Target, an Hpt domain-containing protein from Psychrosphaera: MAESNFINTDEIDKIFGRIDRDEKIQTIVDLAKDFVKKRSELLRLKNEMDLDNFKLISHSLKSNCRYIGATALSQCSLTLEKTESFNEDGFDNHWQLFLSTYNNTMNDIKLSLQEL

Starting minibinder, 68 residues: MSFEEKFKKLFKKFEELLKEKGIDVKEKIKIDELYLRIAFRIIVRKNIGKISEEIFDKYFDEFLEKYR

Predicted complex (target, then binder):
Amino acid sequence: MAESNFINTDEIDKIFGRIDRDEKIQTIVDLAKDFVKKRSELLRLKNEMDLDNFKLISHSLKSNCRYIGATALSQCSLTLEKTESFNEDGFDNHWQLFLSTYNNTMNDIKLSLQEL
Amino acid sequence: MSFEEKFKKLFKKFEELLKEKGIDVKEKIKIDELYLRIAFRIIVRKNIGKISEEIFDKYFDEFLEKYR
């Protein structure tokens, strides 16, 4: 069993109760689709300078990370949620860390699906 | 029993489950629709069985529309 640094799929069982293997796989797929959609939305909202909706999507992603134990991605999303201006000092660093953490999280999700 | 009849009974069961957890469905849709989707998938599997994504999406959307 490969060890994961960015997710913990046992959190699914803790939050939703006992589920069979097929349902756990589909739940992980649903979460992955949500993460893909929200990363795409965050980029669009950043480019449109739509801070209010950027913060709403960041908040939602932060919360959804809990279902799969994606603690690092949740922390990065919280940092994005606290953004008060896209031109503030540090935003570019926060955005780059978010993208890196997102990629690592998605890679661990892919590995977990291969092992189920 | 038809899918329509099975899902009509399932909606009541799902609503009771959410009420027991203290979940306001209308509010939950706004902040955490993903939770509802995952929970709905689990109760569908337990009570109806494995279904296609097309059928799942149809009835999940139908459930959500009751509260939009």

The site on the target was mostly helical. It combined hydrophobic and aromatic side chains (Ile15, Phe16, Leu31, Tyr67) with acidic ones (Asp22, Glu23, Asp30, Asp34), and included a loop running from Arg18 to Asp20. The binder faced it mainly with its third helix and the loops at either end.

All structures and binding changes described here were computational predictions, not observations. Each mutant was built on the current lead, initially the starting design, and compared with it. Swapped residues always belong to the binder, and the residues they touched belong to the target.

The first mutant changed Ile38 to Leu. This isoleucine, in helix 3, lay against the target's Phe16, Thr27 and Leu31. Owing to the swap, the complex was predicted to weaken. The mutant could not be placed reliably on the target. Leucine is the same size as isoleucine but branches one carbon farther out, so shape may have mattered here as well as hydrophobicity.

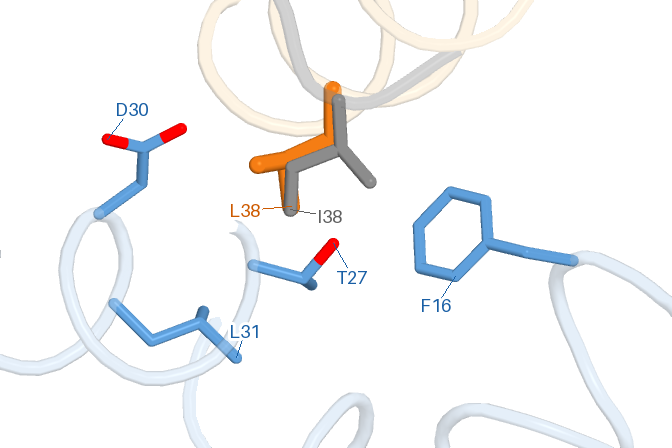
Ile38 to Leu beside target Phe16, Thr27, Asp30 and Leu31, with the old side chain gray, the new one orange and the target's residues blue. Dashes in these pictures mark polar contacts in a single prediction; the text goes by what most predictions agree on, which may be fewer bonds.

Next came Asp32 to Trp with Arg41 to Glu. Asp32, in a loop, hydrogen-bonded to target Tyr67 and rested against it, while Arg41, in helix 3, touched Glu23 and Gln26 and formed a salt bridge with Asp30. In summary, the pair was a large predicted setback. No dependable binding geometry emerged. Glutamate among the target's acids would probably be repelled, although the bulky tryptophan could also have been responsible.

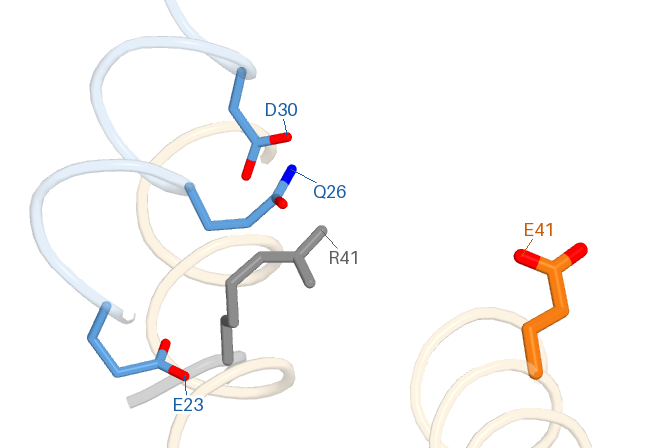
Arg41 to Glu, laid onto the earlier design's pose, near target Glu23, Gln26 and Asp30.

Lys46 to Asp altered a helix 3 residue that only grazed the target's Arg18. In this mutant, predicted binding was diminished. Its placement was uncertain, but a plausible explanation was that the swap brought negative charge toward the target's acidic Asp20 and Glu23. Charge can act without close contact.

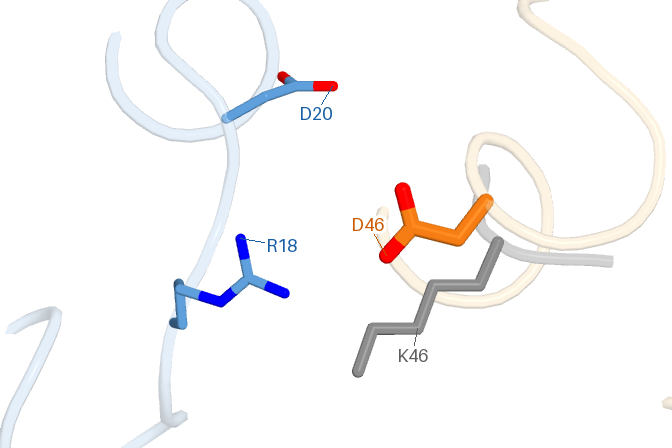
Lys46 to Asp, laid onto the earlier design's pose, near target Arg18 and Asp20.

Tyr35 to Ala and Arg41 to Ala were made together. Tyr35, in helix 3, leaned on target Phe16 and Tyr67, and Arg41 bridged to Asp30 beside Glu23 and Gln26. Basically, the swaps pushed computed binding far downward, leaving no trustworthy pose. Alanine retains only a methyl group, so an aromatic surface and a charge disappeared at once, and their contributions could not be separated.

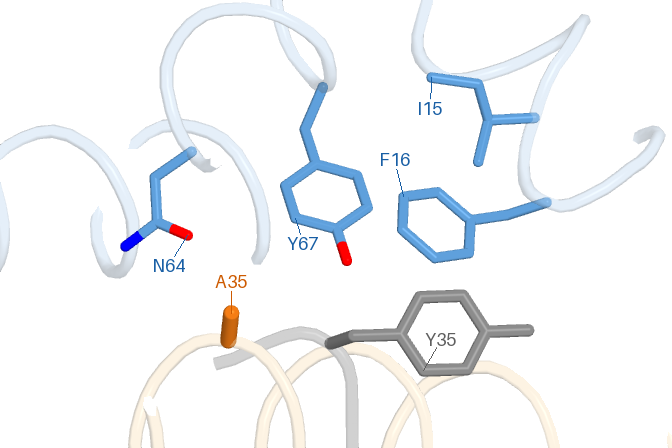
Tyr35 to Ala beside target Ile15, Phe16, Asn64 and Tyr67.

Arg45 to His replaced a helix 3 residue that formed salt bridges with the target's Asp20, Asp22 and Glu23. With histidine in place, the binder was predicted to underperform the current lead by a wide margin. Its position on the target was unresolved. Histidine is shorter and mostly uncharged at neutral pH, so it probably suited this acidic cluster poorly.

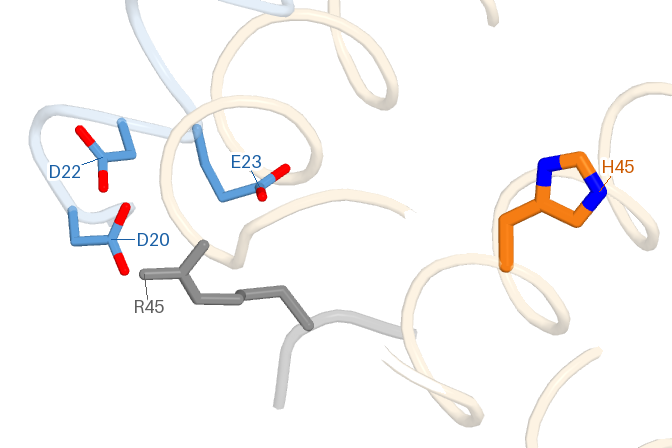
Arg45 to His, laid onto the earlier design's pose, near target Asp20, Asp22 and Glu23.

Lys46 to Arg revisited the lysine that brushed target Arg18. Owing to this swap, the modelled complex strengthened, and the mutant became the current lead. Arg46 hydrogen-bonded to the backbone of Arg18 and formed a salt bridge with Glu23. Its longer reach and broad guanidinium group probably let it serve both partners. Elsewhere, binder Tyr35 gained contact with target Ile15, Ile38 with Asp30, and Glu53 with Lys33 through a salt bridge. Binder Asp32 no longer rested against target Tyr67, nor Ile42 against Ile19.

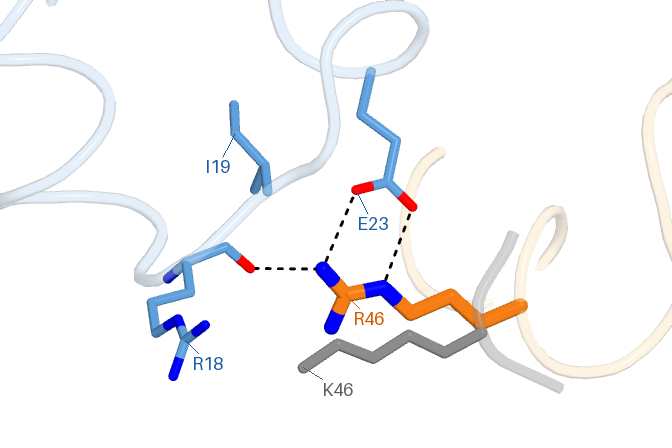
Lys46 to Arg beside target Arg18, Ile19 and Glu23.

The following mutant combined Leu34 to Val with Arg46 to Tyr. The binder's Leu34, in helix 3, touched the target's Asp34 and Asn64, and Arg46 held its new links to Arg18 and Glu23. The computed verdict was a severe setback, without a credible pose. Tyrosine cannot form a salt bridge, and valine is shorter than leucine and less comfortable in a helix, so either could have contributed.

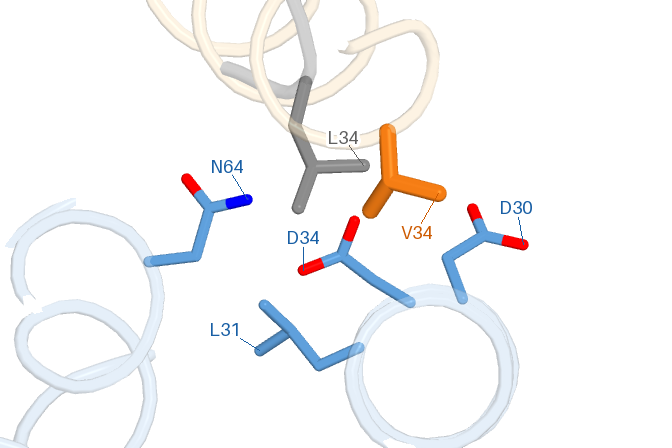
Leu34 to Val beside target Asp30, Leu31, Asp34 and Asn64.

Leu34 to Met was then paired with Ile38 to Lys. Leu34 met target Asp34 and Asn64, while Ile38 sat among Phe16, Thr27, Asp30 and Leu31. This mutant's predicted binding was greatly diminished, and its docking was unreliable. Burying a lysine charge against Phe16 and Leu31 was a likely cost, though the methionine's share remained unknown.

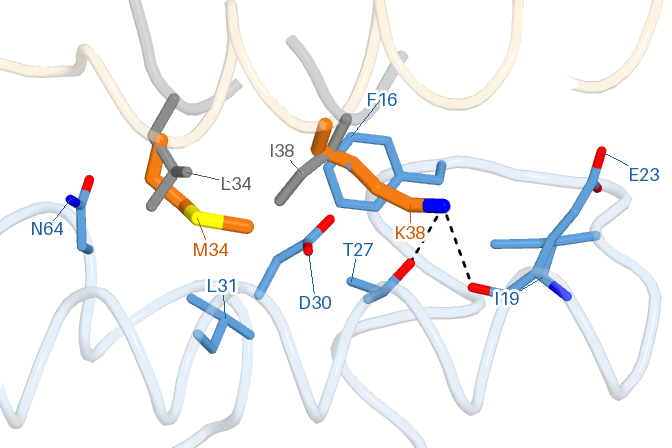
Ile38 to Lys and Leu34 to Met near target Phe16, Thr27, Asp30, Leu31 and Asn64.

Ile38 to Leu returned, now with Lys50 to Asn. Ile38 had the same neighbors as before, and Lys50, in a loop, formed a salt bridge with target Asp22. Together the swaps pushed predicted binding downward. Leu38 kept the isoleucine's partners, but Asn50 made no lasting contact, and binder Tyr35 lost touch with target Ile15. The missing salt bridge may have mattered, although leucine had already fared worse on its own.

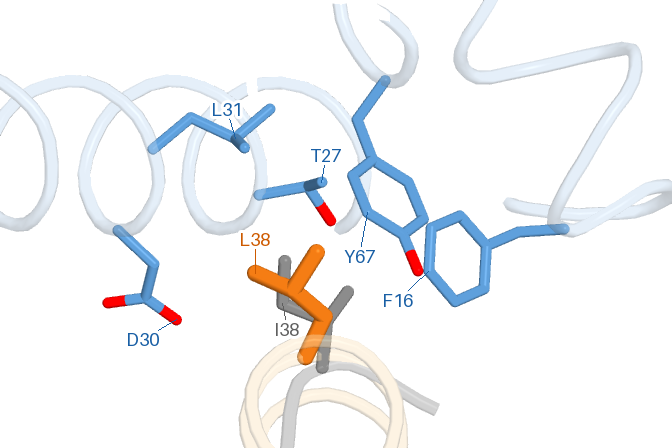
Ile38 to Leu beside target Phe16, Thr27, Asp30, Leu31 and Tyr67.

Leu10 to Val, in helix 1, came with Ile43 to Leu, in helix 3. Neither original residue had a persistent contact with the target. With both swaps in place, the binder was predicted to outbind the current lead, and it took over that role. The new side chains also stayed clear of the target. Binder Asp32 settled against target Tyr67 again, while Arg45 lost its salt bridges to Asp20 and Glu23. These contacts did not explain the gain, which perhaps came from the binder's internal packing.

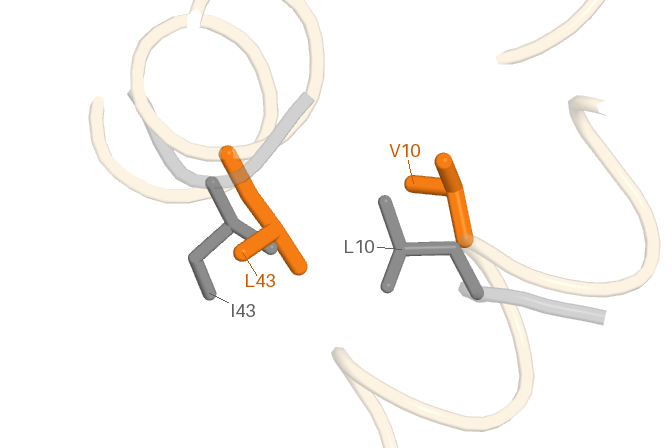
Leu10 to Val and Ile43 to Leu, with no target residue close enough to be drawn.

Another mutant joined Arg41 to Lys with Ile42 to Leu. Arg41 lay along target Gln26 and bridged to Asp30, and its helix neighbor Ile42 touched Phe16. Owing to these swaps, the complex was predicted to weaken sharply. The binder shifted, and Lys41 now touched Phe16 and hydrogen-bonded to Thr27. Leu42 still met Phe16, and binder Arg45 regained its bridge to target Glu23. Losing the Asp30 pairing was a plausible cause, though the leucine could not be excluded.

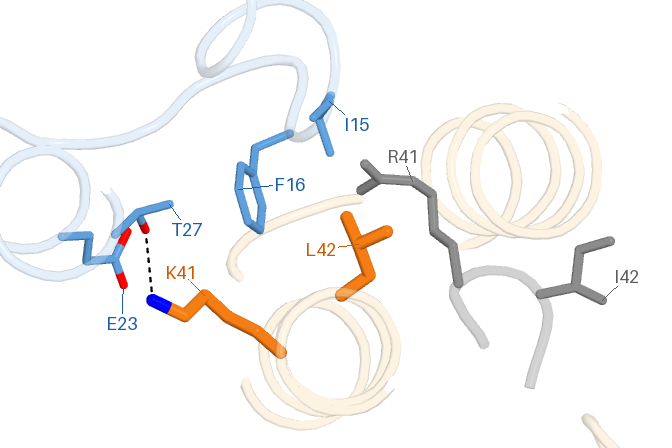
Ile42 to Leu and Arg41 to Lys, with the old binder laid onto the new pose, near target Ile15, Phe16, Glu23 and Thr27.

Tyr35 to Ile was tested alone. The tyrosine by then spanned the target's Ile15, Phe16 and Tyr67. The result, in short, was a major predicted setback. Ile35 reached only Tyr67, and binder Asp32 lost its contacts with that residue, hydrogen bond included. Binder Arg45 recovered its bridges to target Asp20 and Glu23, evidently without compensating. A smaller hydrophobic group seemed unable to cover the surface that the ring had covered.

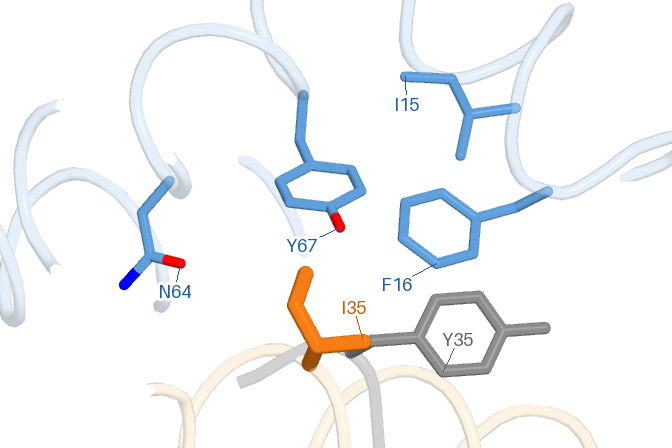
Tyr35 to Ile beside target Ile15, Phe16, Asn64 and Tyr67.

Arg41 to Asn and Ile42 to Lys replaced the residues that engaged target Gln26 and Asp30, and Phe16, respectively. For this mutant, computed binding was heavily diminished, and no arrangement could be trusted. Asparagine offers no charge to Asp30, while lysine would bring one toward the hydrophobic Phe16. Either mismatch might have been enough.

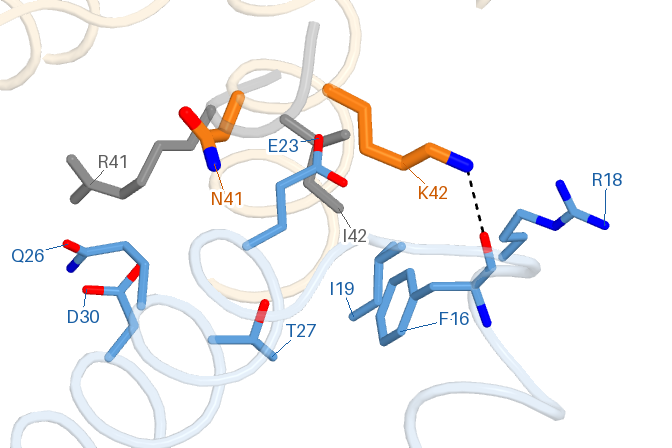
Ile42 to Lys and Arg41 to Asn near target Phe16, Glu23, Gln26, Thr27 and Asp30.

Leu34 to Met was tried again, with Tyr35 to Lys. Leu34 touched target Leu31, Asp34 and Asn64, and Tyr35 covered Ile15, Phe16 and Tyr67. The pair drove predicted binding steeply downward. In a shifted pose, Met34 met Asp30 and Asp34, and Lys35 hydrogen-bonded to Ser63. Binder Asp32 left target Tyr67 to bond with Ser60 and Asn64, and Ile38 lost Thr27. The new polar contacts apparently did not make up for the lost packing.

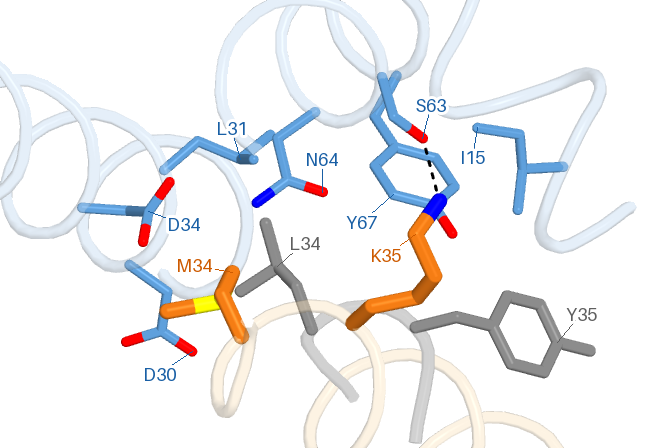
Leu34 to Met and Tyr35 to Lys near target Ile15, Asp30, Leu31, Asp34, Ser63 and Tyr67.

The same two residues, with the same starting contacts, were then changed as Leu34 to Lys and Tyr35 to Asp. Carrying these swaps, the binder was expected to fall far short of the current lead. The modelling did not settle on a pose. Although lysine might in principle have paired with target Asp34, two charges probably made poor substitutes for side chains that had covered Leu31 and Phe16.

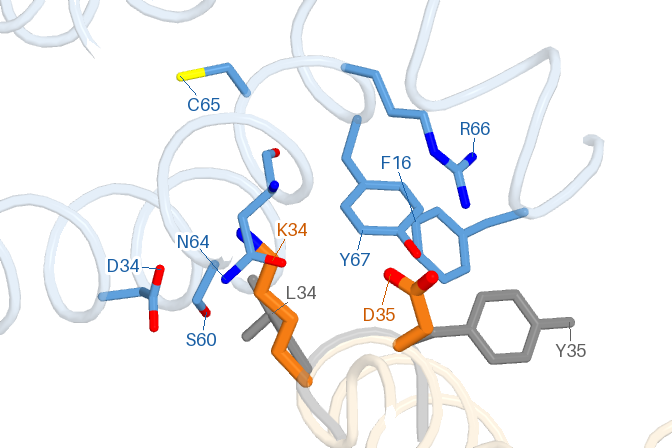
Tyr35 to Asp and Leu34 to Lys, laid onto the earlier design's pose, near target Phe16, Asp34, Asn64 and Tyr67.

Tyr35 to Asn was accompanied by Glu53 to Trp. Tyr35 lay across target Ile15, Phe16 and Tyr67, whereas Glu53, in helix 4, only skimmed Gln26 and Lys33. With these changes, the modelled complex weakened greatly. The binder moved, with Asn35 hydrogen-bonding to Asn64 and Tyr67, and Trp53 lying against Glu23 and Gln26. Binder Asp32 traded target Tyr67 for Ser60, and Leu34 lost Asn64. The result fitted a need for the ring at position 35, though the tryptophan's effect was not isolated.

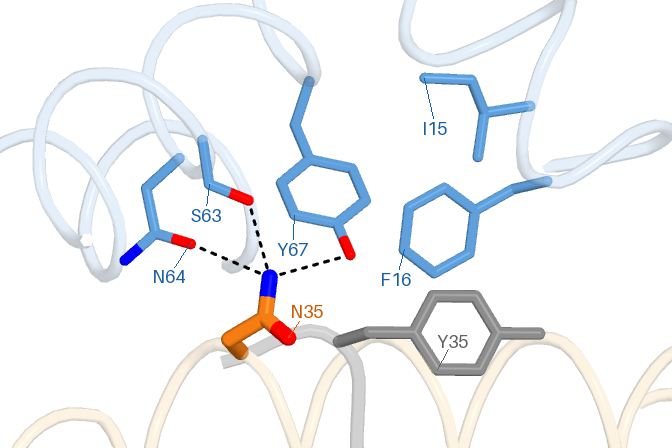
Tyr35 to Asn beside target Ile15, Phe16, Ser63, Asn64 and Tyr67.

Asp32 to Val changed the loop residue that now formed a salt bridge with target Arg66, besides touching and hydrogen-bonding to Tyr67. This amounted to a large predicted setback, with the binding geometry left in doubt. Valine is similar in size but can make neither polar interaction, which suggested that the carboxylate mattered.

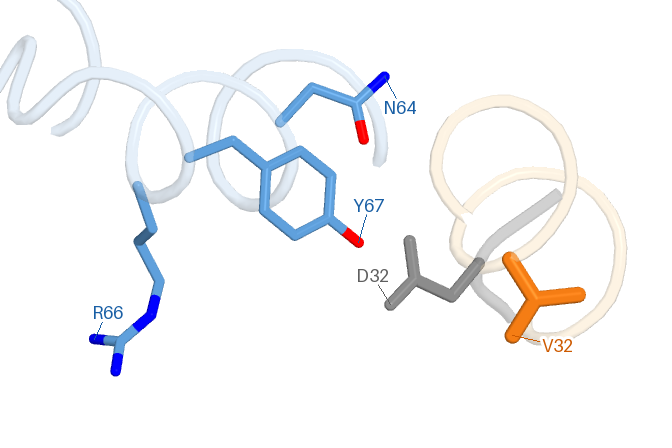
Asp32 to Val beside target Asn64, Arg66 and Tyr67.

Lys21 to Gln was combined with Arg45 to Lys. Lys21, in helix 1, had no regular target partner, and Arg45 by now made only glancing contact with target Asp22 and Glu23. The mutant's predicted binding was enhanced, and it became the current lead. Gln21 remained out of contact, while Lys45 lay against Glu23 and formed salt bridges with it and Asp20. Lysine's compact charged tip may have fitted better beside binder Arg46, but the gain belonged to the pair, since neither swap was tested alone.

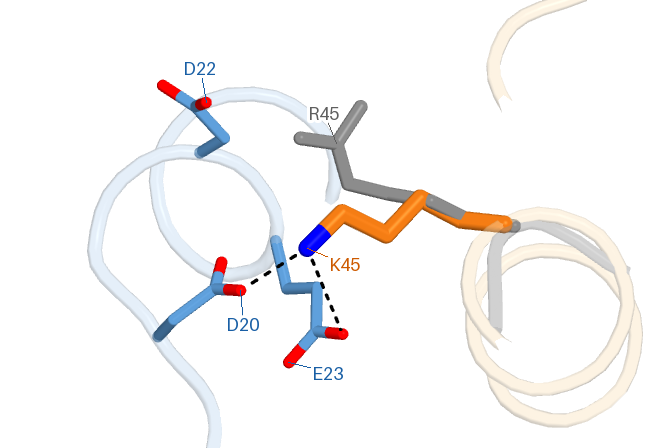
Arg45 to Lys beside target Asp20, Asp22 and Glu23.

Asp32 to Glu lengthened the side chain that bridged to target Arg66 and both bonded to and rested on Tyr67. Basically, the swap pushed computed binding downward. Glu32 kept the salt bridge and hydrogen bond but no longer lay against Tyr67, which binder Leu34 now touched. The extra methylene probably loosened the fit, so length seemed to count along with charge.

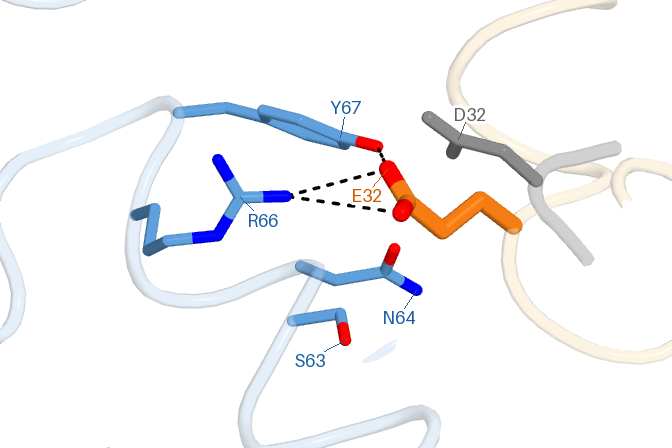
Asp32 to Glu beside target Ser63, Asn64, Arg66 and Tyr67.

The best design overall carried Lys46 to Arg, Leu10 to Val, Ile43 to Leu, Lys21 to Gln and Arg45 to Lys. It was predicted to bind far better than the start, with a confidently modelled interface.

Its sequence: MSFEEKFKKVFKKFEELLKEQGIDVKEKIKIDELYLRIAFRILVKRNIGKISEEIFDKYFDEFLEKYR

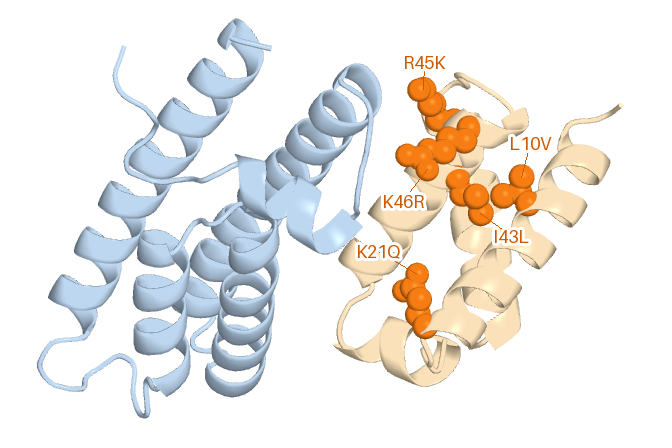
The whole final complex, with the target pale blue, the binder pale orange and the side chains that differ from the start as orange spheres.

For this target, the predictions favored a hydrophobic center on binder helix 3. They preferred Tyr35 across target Ile15, Phe16 and Tyr67, and Ile38 against Phe16, Thr27 and Leu31. Binder Leu34 and Ile42 flanked these, although both were only ever changed alongside other residues.

Around that center, the predictions favored complementary charges of suitable length. Binder Asp32 paired with target Arg66 and Tyr67, Lys45 with Asp20 and Glu23, and Arg46 with Glu23 and the Arg18 backbone. Binder Arg41 bridged to target Asp30, and every mutant lacking it fared much worse, though each carried a second swap. Binder Glu53 ended close to the like-charged target Asp30, a possible remaining weakness.

The predictions argued against losing the ring at position 35, putting charges in the hydrophobic center, or facing the target's acids with acidic or neutral replacements for the basic residues. Even conservative swaps needed care, since leucine at 38 and glutamate at 32 each lowered predicted binding.